# Side-chain swaps in a minibinder against a nucleoside-triphosphatase

The target is a nucleoside-triphosphatase from *Streptomyces microflavus*: MTRRLKPLLFTGPPGIGKSTAVRKVTDALELTGVHGLHSGEIRVEGKRQGFKLELVPSGESGVLASPDIEGDVRFGTLRPDGKRRLGLSLEFLEKVACPSLRAALPTAHLMVIDEIGPMQARSAVFRHLVEEIVASDVPLLASIALADEPWISGLRDSSDIAVIPLTLGNRDTVVEAASHYLRALLAPESSRP

The starting binder is a helical protein of 63 residues: MRVSDDRRKFLLEQLNAVKDGTFDKEEYSKKLPYYSEDEVDKFEESFSKLDDSIIKAFKSLFE

The two are predicted to dock like this:
């Protein structure tokens, strides 16, 4: 008899290594059928110029936040005029990324989300997708922000989800443990030497 | 993908064995023979270093 695995989420403060942990664990699993959404910083000369999203395995990408984006929903450092520097665009997230992940859900072996964070959570489409994945039989490996937004904190505190807080002292050990444990749990029985 | 109950139960037992100081590397290797000796050592070492709250999170994956 088989059972679904609860989602496994890494949490912690910005810069603690949540994205690195998700990537390292995912790579160590050596699975086919991995579908995911990754966020990354856009940097020019070491300075953050925004955030982008990228789909796995297709590599399709788009902007999530940038100084060039207009609008009242803004993130990042506070400018002298009282506005935060980065404007949010949900266009790629809602029109491309979420539909792609939803379409993959019936056949995916693993879903990966980096990050369930305040910018992504502005999208009801994204929130509903995450809830669909959590309710599904597909394993989820994700990073989740320590943000206070009720939907994020509610998900982080859910009894249906396994959450591991990363620290500088434990993050390498957690990655090694999770990689080994999940690899043993998720690999097909017949493919083991 | 779904996980077999036999595999889940075995790995839960091995987590408990590491924390109890009764982990048997040869028994683990028999059940999961494709793992190198180094990988088995790292399973024991990594889980022995983690505090109980993190171990509880790994155990909760079966709930």
């Amino acid at each position: 008899m088989t059972r679904r695995l609860k989602p496994l989420l890494f949490t912690g403060p910005p810069g603690i290594g949540k994205s690195t942990a998700v990537r390292k664990v995912t790579d160590a699993l050596e699975l086919t059928g991995v579908h995911g959404l990754h966020s990354g910083e856009i940097r020019v000369e070491g300075k953050r110029q925004g955030f982008k999203l990228e789909l796995v395995p297709s590599g399709e990408s788009g902007v999530l936040a940038s100084p060039d984006i207009e609008g009242d929903v803004r993130f990042g450092t506070l400018r002298p005029d009282g506005k935060r520097r980065l404007g949010l665009s949900l266009e790629f997230l809602e029109k491309v990324a979420c539909p792609s992940l939803r379409a993959a859900l019936p056949t995916a072996h693993l879903m990966v989300i980096d990050e369930i964070g305040p910018m992504q959570a502005r999208s009801a489409v994204f929130r509903h997708l995450v809830e669909e994945i959590v309710a599904s039989d597909v394993p989820l490996l994700a990073s989740i922000a320590l943000a206070d937004e009720p939907w994020i904190s509610g998900l982080r505190d859910s009894s249906d989800i396994a959450v591991i807080p990363l620290t500088l002292g434990n993050r390498d050990t957690v990655v090694e443990a999770a990689s080994h444990y999940l690899r043993a749990l998720l690999a097909p029985e017949s493919s083991r030497p | 993908m779904r996980v077999s109950d036999d595999r889940r139960k075995f790995l839960l037992e091995q987590l408990n064995a590491v924390k109890d100081g009764t982990f048997d590397k040869e028994e683990y290797s028999k059940k999961l023979p494709y793992y190198s000796e180094d990988e088995v050592d790292k399973f024991e070492e990594s889980f022995s270093k983690l505090d109980d709250s993190i171990i509880k999170a790994f155990k909760s994956l079966f709930e």

The site centres on the target helix that carries Ala177, His180, Tyr181 and Ala184. Strand residues Leu8, Ala162 and Ile164 extend this largely nonpolar surface, and loops contribute the charged Lys6, Asp137 and Glu189.

All structures and binding effects here come from computation rather than measurement. Each design is built on and compared with the best so far, called the parent sequence.

## Methionine 1 to phenylalanine, leucine 15 to tryptophan, leucine 61 to isoleucine

The binder's Met1 touches target His109 and Leu186. Its Leu15 and Leu61, in the first and fourth helices, both meet target Tyr181. The model says these swaps weaken the interface. Trp15 and Ile61 keep their predecessors' partners, but binder Arg2 loses its hydrogen bonds to target Thr2. The contacts offer no clear explanation.

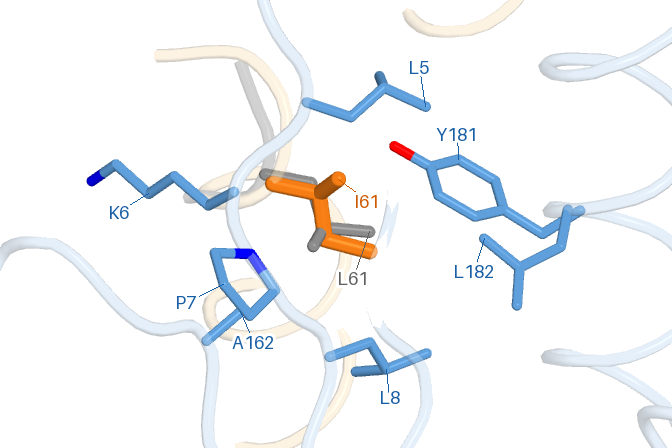
Leucine 61 to isoleucine, with the old side chain gray, the new one orange, and target residues including Leu5, Leu8 and Tyr181 blue. Each close-up shows one of several predicted models, with close polar atoms joined by dashes; some don't hold up in repeat predictions, and the text doesn't count them.

## Arginine 2 to glutamate, leucine 50 to methionine, leucine 61 to glutamine

Binder Arg2 forms a salt bridge with target Asp137, while Leu50, in a loop, rests on target Thr173 and Val174. In this variant, the predicted association is weaker than in the parent sequence. The salt bridge disappears, and Gln61 gives up leucine's contact with target Tyr181. Placing an acid near Asp137 plausibly contributes.

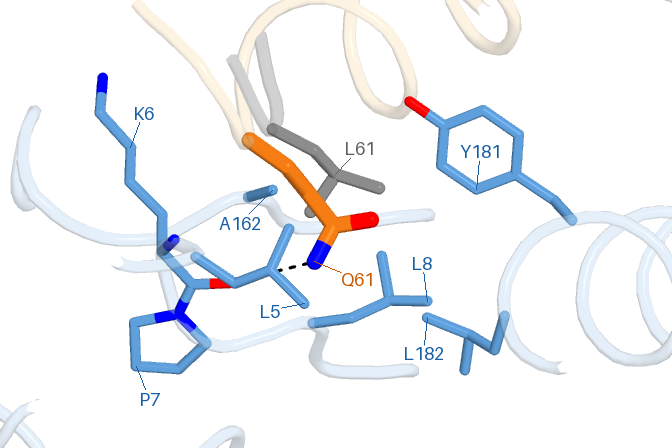
Leucine 61 to glutamine, beside target Lys6, Leu8 and Tyr181.

## Tyrosine 34 to alanine, leucine 61 to serine, phenylalanine 62 to leucine

Binder Tyr34 only grazes the target, Leu61 lies against a nonpolar cluster, and Phe62 meets target Leu185. This variant should bind far more tightly, and it becomes the parent sequence. Ser61 hydrogen-bonds to the backbone of target Lys6, and Leu62 settles against target Tyr181. Gln61 made similar bonds in a losing design, so those bonds alone probably do not explain the gain.

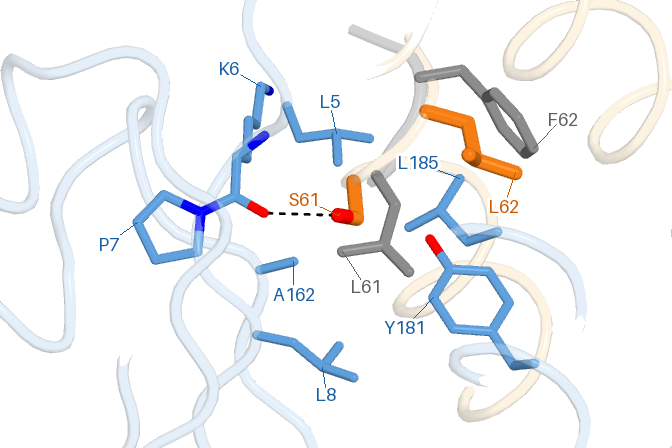
Leucine 61 to serine and phenylalanine 62 to leucine, near target Lys6, Tyr181 and Leu185.

## Glutamate 39 to leucine, phenylalanine 43 to alanine, phenylalanine 58 to glutamine

In the binder's third helix, Glu39 pairs with target Arg183 and Phe43 touches target His180. Phe58, in the fourth, spans target Leu8, Ile164, Ala177, Ala178 and Tyr181. If these swaps are introduced, the predicted result is severe impairment. No reliable bound arrangement emerges, perhaps because two aromatic rings and a salt bridge are removed together.

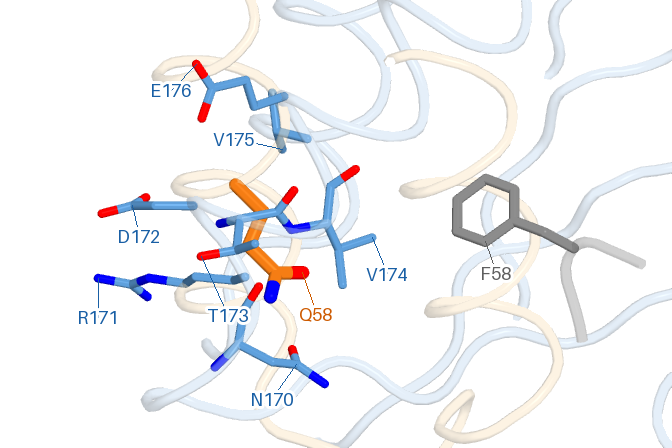
Phenylalanine 58 to glutamine, with the variant overlaid on the parent's pose and target Asn170 through Glu176 drawn.

## Leucine 50 to lysine, isoleucine 54 to lysine

Binder Leu50 covers target Thr173 and Val174, and Ile54 covers target Ile164 and Pro165. This variant is predicted to be a far weaker binder. Lys50 makes no lasting contact, and Lys54 shifts to target Val174 and Ala177. Charged side chains probably suit this mostly nonpolar patch poorly.

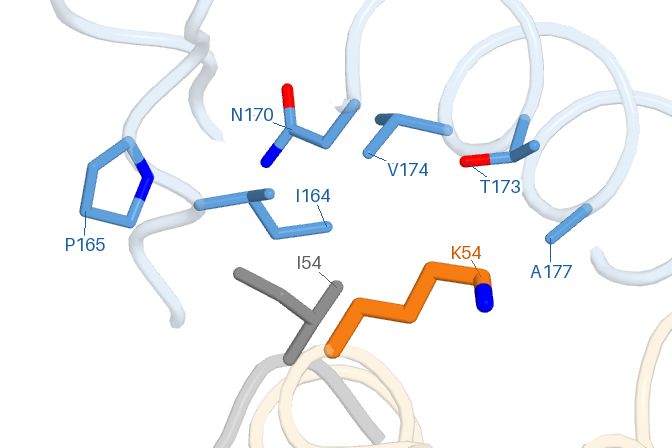
Isoleucine 54 to lysine, near target Ile164, Pro165, Val174 and Ala177.

## Arginine 7 to glutamate, serine 46 to asparagine

Binder Arg7 pairs with target Glu189 and hydrogen-bonds to backbone where the target helix ends. Ser46 lies against target Glu176 and Ala177. Binding after these swaps is predicted to fall. Glu7 turns to target Arg192, and Asn46 hydrogen-bonds to target Glu176. Glutamate cannot donate arginine's hydrogen bonds to backbone carbonyls, a likely cost.

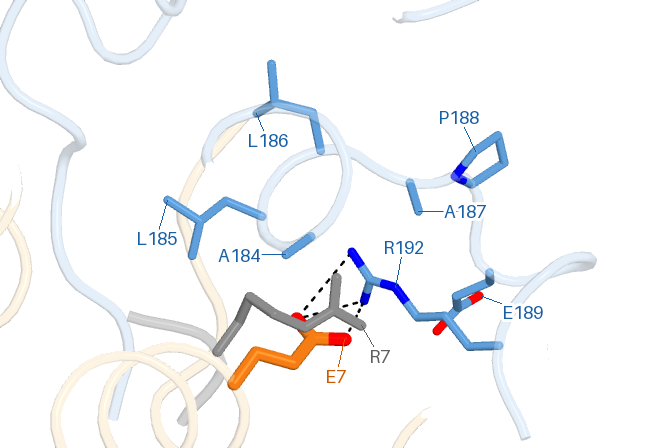
Arginine 7 to glutamate, near target Ala184, Glu189 and Arg192.

## Phenylalanine 47 to leucine, glutamate 63 to glutamine

Binder Phe47, in the third helix, contacts target Ala177 and Tyr181, while the terminal Glu63 hardly reaches the target. The model says the pair weakens the interface. Leu47 only brushes Ala177, and Gln63 stays peripheral, suggesting that leucine is too short to replace the ring.

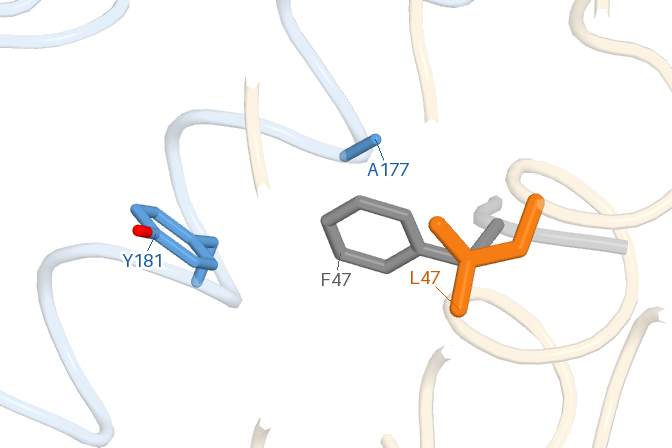
Phenylalanine 47 to leucine, beside target Ala177 and Tyr181.

## Leucine 32 to isoleucine, serine 60 to tyrosine

The binder's loop residue Leu32 touches target Ala184, and Ser60 skims target Lys6 and Ala162. In this variant, the computed association is stronger, and both swaps are carried forward. Ile32 keeps the same partner. Tyr60 lies across target Lys6, Ser159, Ile161 and Ala162 and hydrogen-bonds to the Ser159 backbone, so broader coverage may contribute.

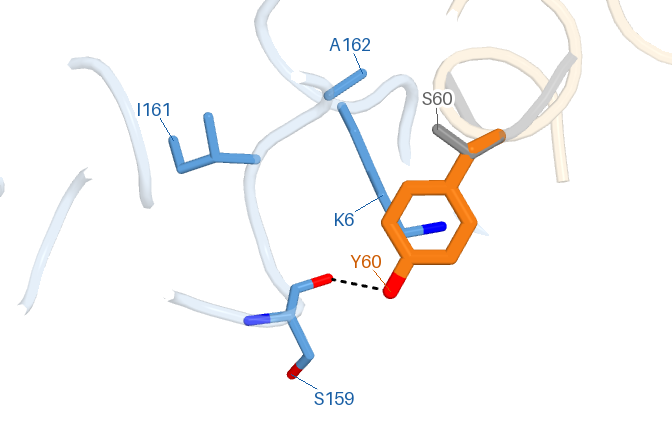
Serine 60 to tyrosine, among target Lys6, Ser159, Ile161 and Ala162.

## Lysine 31 to arginine, serine 46 to alanine

Binder Lys31, in the second helix, grazes target Ser190, while Ser46 meets target Glu176 and Ala177. The variant should bind about as well as the parent sequence, which is retained. Arg31 gains a salt bridge to target Glu189 without evident net benefit. Ala46 keeps serine's contacts, suggesting that the hydroxyl is dispensable.

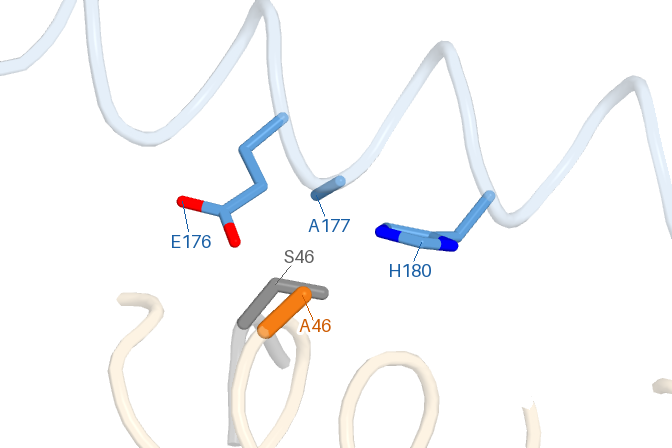
Serine 46 to alanine, beside target Glu176, Ala177 and His180.

## Phenylalanine 43 to asparagine, phenylalanine 58 to leucine

Binder Phe43 leans on target His180, and Phe58 bridges the target's helix and strands. With these swaps, binding is expected to suffer greatly. Asn43 hydrogen-bonds to His180, but Leu58 loses target Ile164, Ala177 and Ala178. The smaller side chains probably leave nonpolar surface poorly covered.

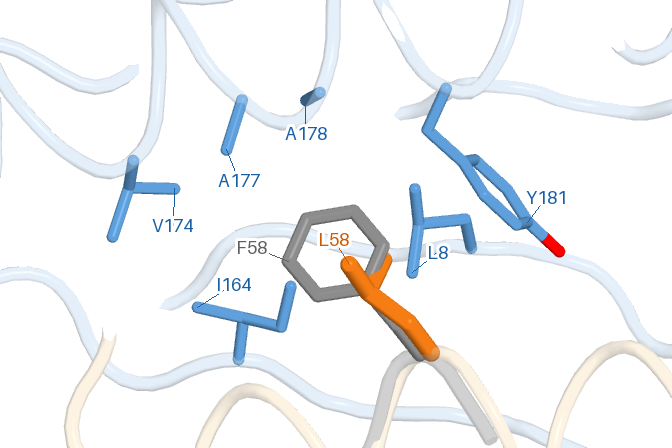
Phenylalanine 58 to leucine, among target Leu8, Ile164, Ala177 and Tyr181.

## Arginine 2 to lysine, tyrosine 35 to serine, leucine 62 to glutamine

Binder Arg2, Tyr35 and Leu62 contact target Asp137, Arg183 and Tyr181, respectively. This variant is modelled as a weaker binder. Lys2 loses the salt bridge, Ser35 disengages, and Gln62 adds a hydrogen bond to Tyr181. Positive charge alone seems insufficient at position 2.

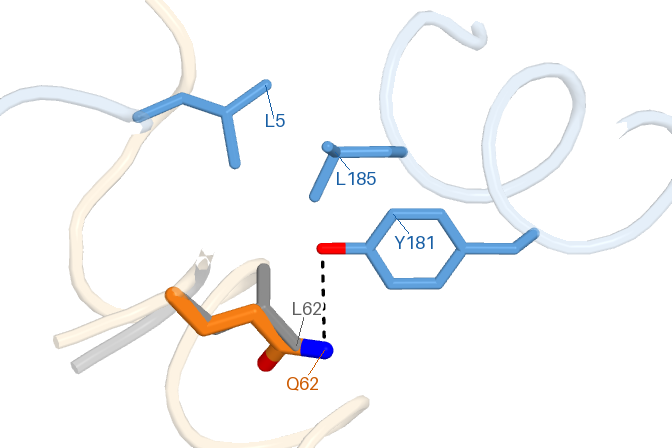
Leucine 62 to glutamine, near target Leu5, Tyr181 and Leu185.

## Methionine 1 to serine, tyrosine 35 to leucine, lysine 59 to isoleucine

Binder Met1 touches target His109, Tyr35 touches target Arg183, and Lys59 has no stable partner. Predicted binding improves after these swaps, giving a new parent sequence. Leu35 rests on target Ala184, while Ser1 and Ile59 make little or no contact. Binder Leu15 and Phe43 now reach target Tyr181, so the benefit may be partly indirect.

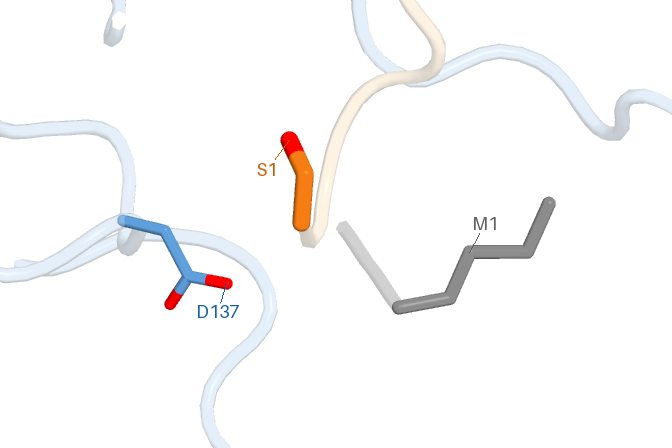
Methionine 1 to serine near target Asp137, with the old binder overlaid on the new pose.

## Arginine 8 to phenylalanine, leucine 50 to tryptophan, phenylalanine 58 to methionine

Binder Arg8 touches target Leu5, while Leu50 and Phe58 adjoin target Ala177. The model says these swaps weaken the interface. Phe8 gains contacts, but Trp50 loses target Thr173 and Val174, and Met58 loses target Leu8 and Ile164. Shape apparently matters as well as hydrophobicity.

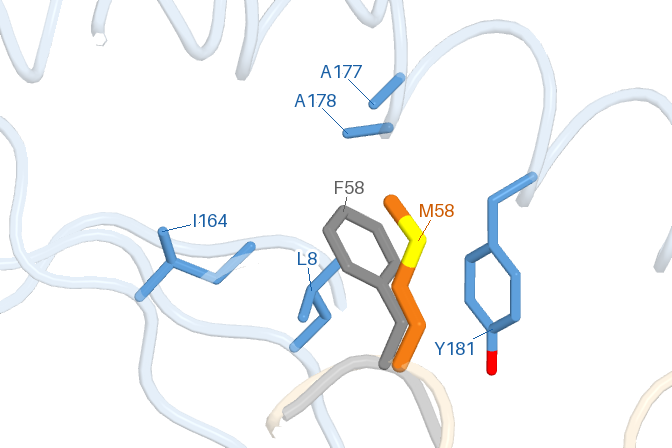
Phenylalanine 58 to methionine, among target Leu8, Ile164, Ala178 and Tyr181.

## Leucine 15 to alanine, glutamate 39 to phenylalanine, glutamate 63 to aspartate

Binder Leu15, Glu39 and Glu63 engage target Tyr181, Arg183 and Lys6, respectively. In this variant, the predicted association is far weaker. Ala15 loses contact, Asp63 loses a backbone hydrogen bond, and Phe39 trades the salt bridge for packing against target His180 and Ala184. The new packing apparently cannot repay the combined losses.

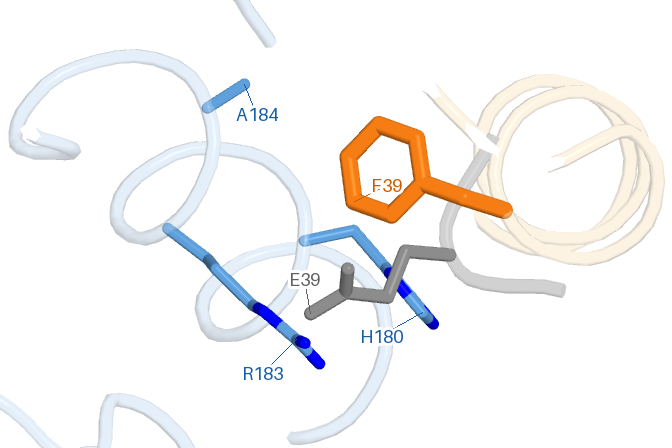
Glutamate 39 to phenylalanine, beside target His180, Arg183 and Ala184.

## Lysine 42 to tyrosine, isoleucine 54 to threonine, phenylalanine 58 to leucine

Binder Lys42 lies on target His180, while Ile54 and Phe58 share target Ile164. The variant should bind less tightly than the parent sequence. Tyr42 scarcely reaches His180, Thr54 loses target Pro165, and Leu58 again misses target Ala177 and Ala178. Looser nonpolar packing is a likely cause.

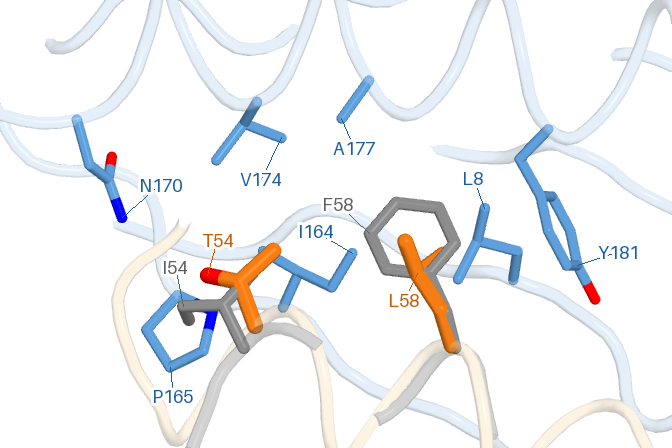
Phenylalanine 58 to leucine and isoleucine 54 to threonine, near target Ile164, Pro165 and Tyr181.

## Arginine 2 to methionine, valine 3 to methionine, arginine 7 to aspartate

Binder Arg2 and Arg7 hold target Asp137, Glu189 and nearby backbone, while Val3 touches target Leu5 and Leu185. Computed binding after these swaps is greatly reduced. Met2 disengages, Met3 keeps only Leu185, and Asp7 turns to target Arg192. Losing both arginine networks probably loosens this end of the binder.

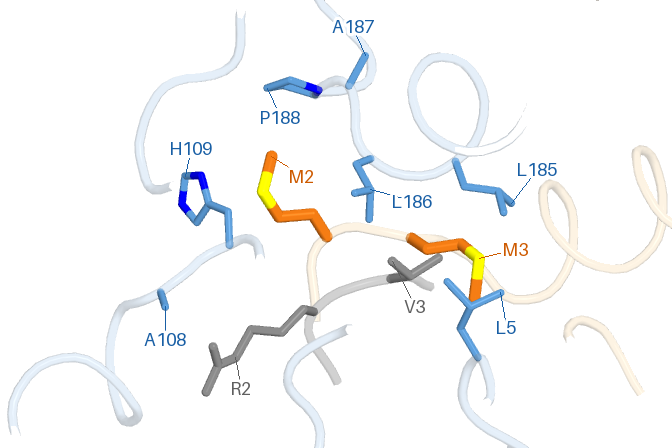
Arginine 2 to methionine and valine 3 to methionine, near target Leu5, His109 and Leu185.

## What this target wants from a binder

The best design overall, predicted to bind far better than the start, is: SRVSDDRRKFLLEQLNAVKDGTFDKEEYSKKIPALSEDEVDKFEESFSKLDDSIIKAFIYSLE

It combines three accepted sets of swaps: Ala34, Ser61 and Leu62; then Ile32 and Tyr60; then Ser1, Leu35 and Ile59.

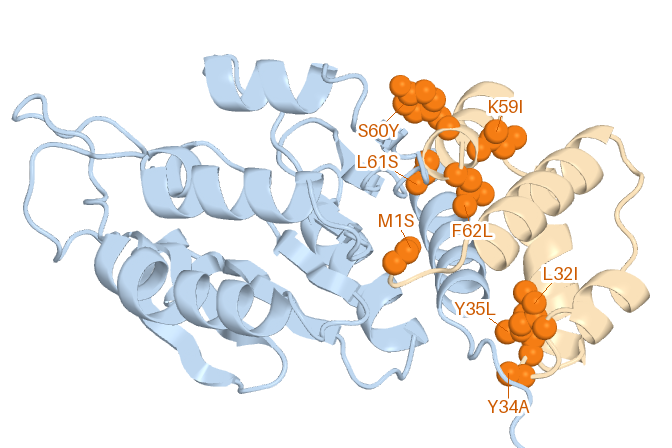
The final complex, with the target pale blue, the binder pale orange, and side chains that differ from the start as orange spheres.

Because every design changes several residues, preferences at single positions remain inferences. The predictions favor a closely fitted nonpolar centre, with binder Phe43, Phe47 and Phe58 around target Tyr181, supported by leucines at 15, 35, 50 and 62 and isoleucine at 54. A small residue suits binder position 46.

At the edges, they favor binder Arg2 and Arg7 for the target's acids and backbone carbonyls, Glu39 opposite target Arg183, and Tyr60 and Ser61 beside target Lys6. They disfavor replacing either arginine, shrinking the central aromatic rings, or putting lysines at binder positions 50 and 54.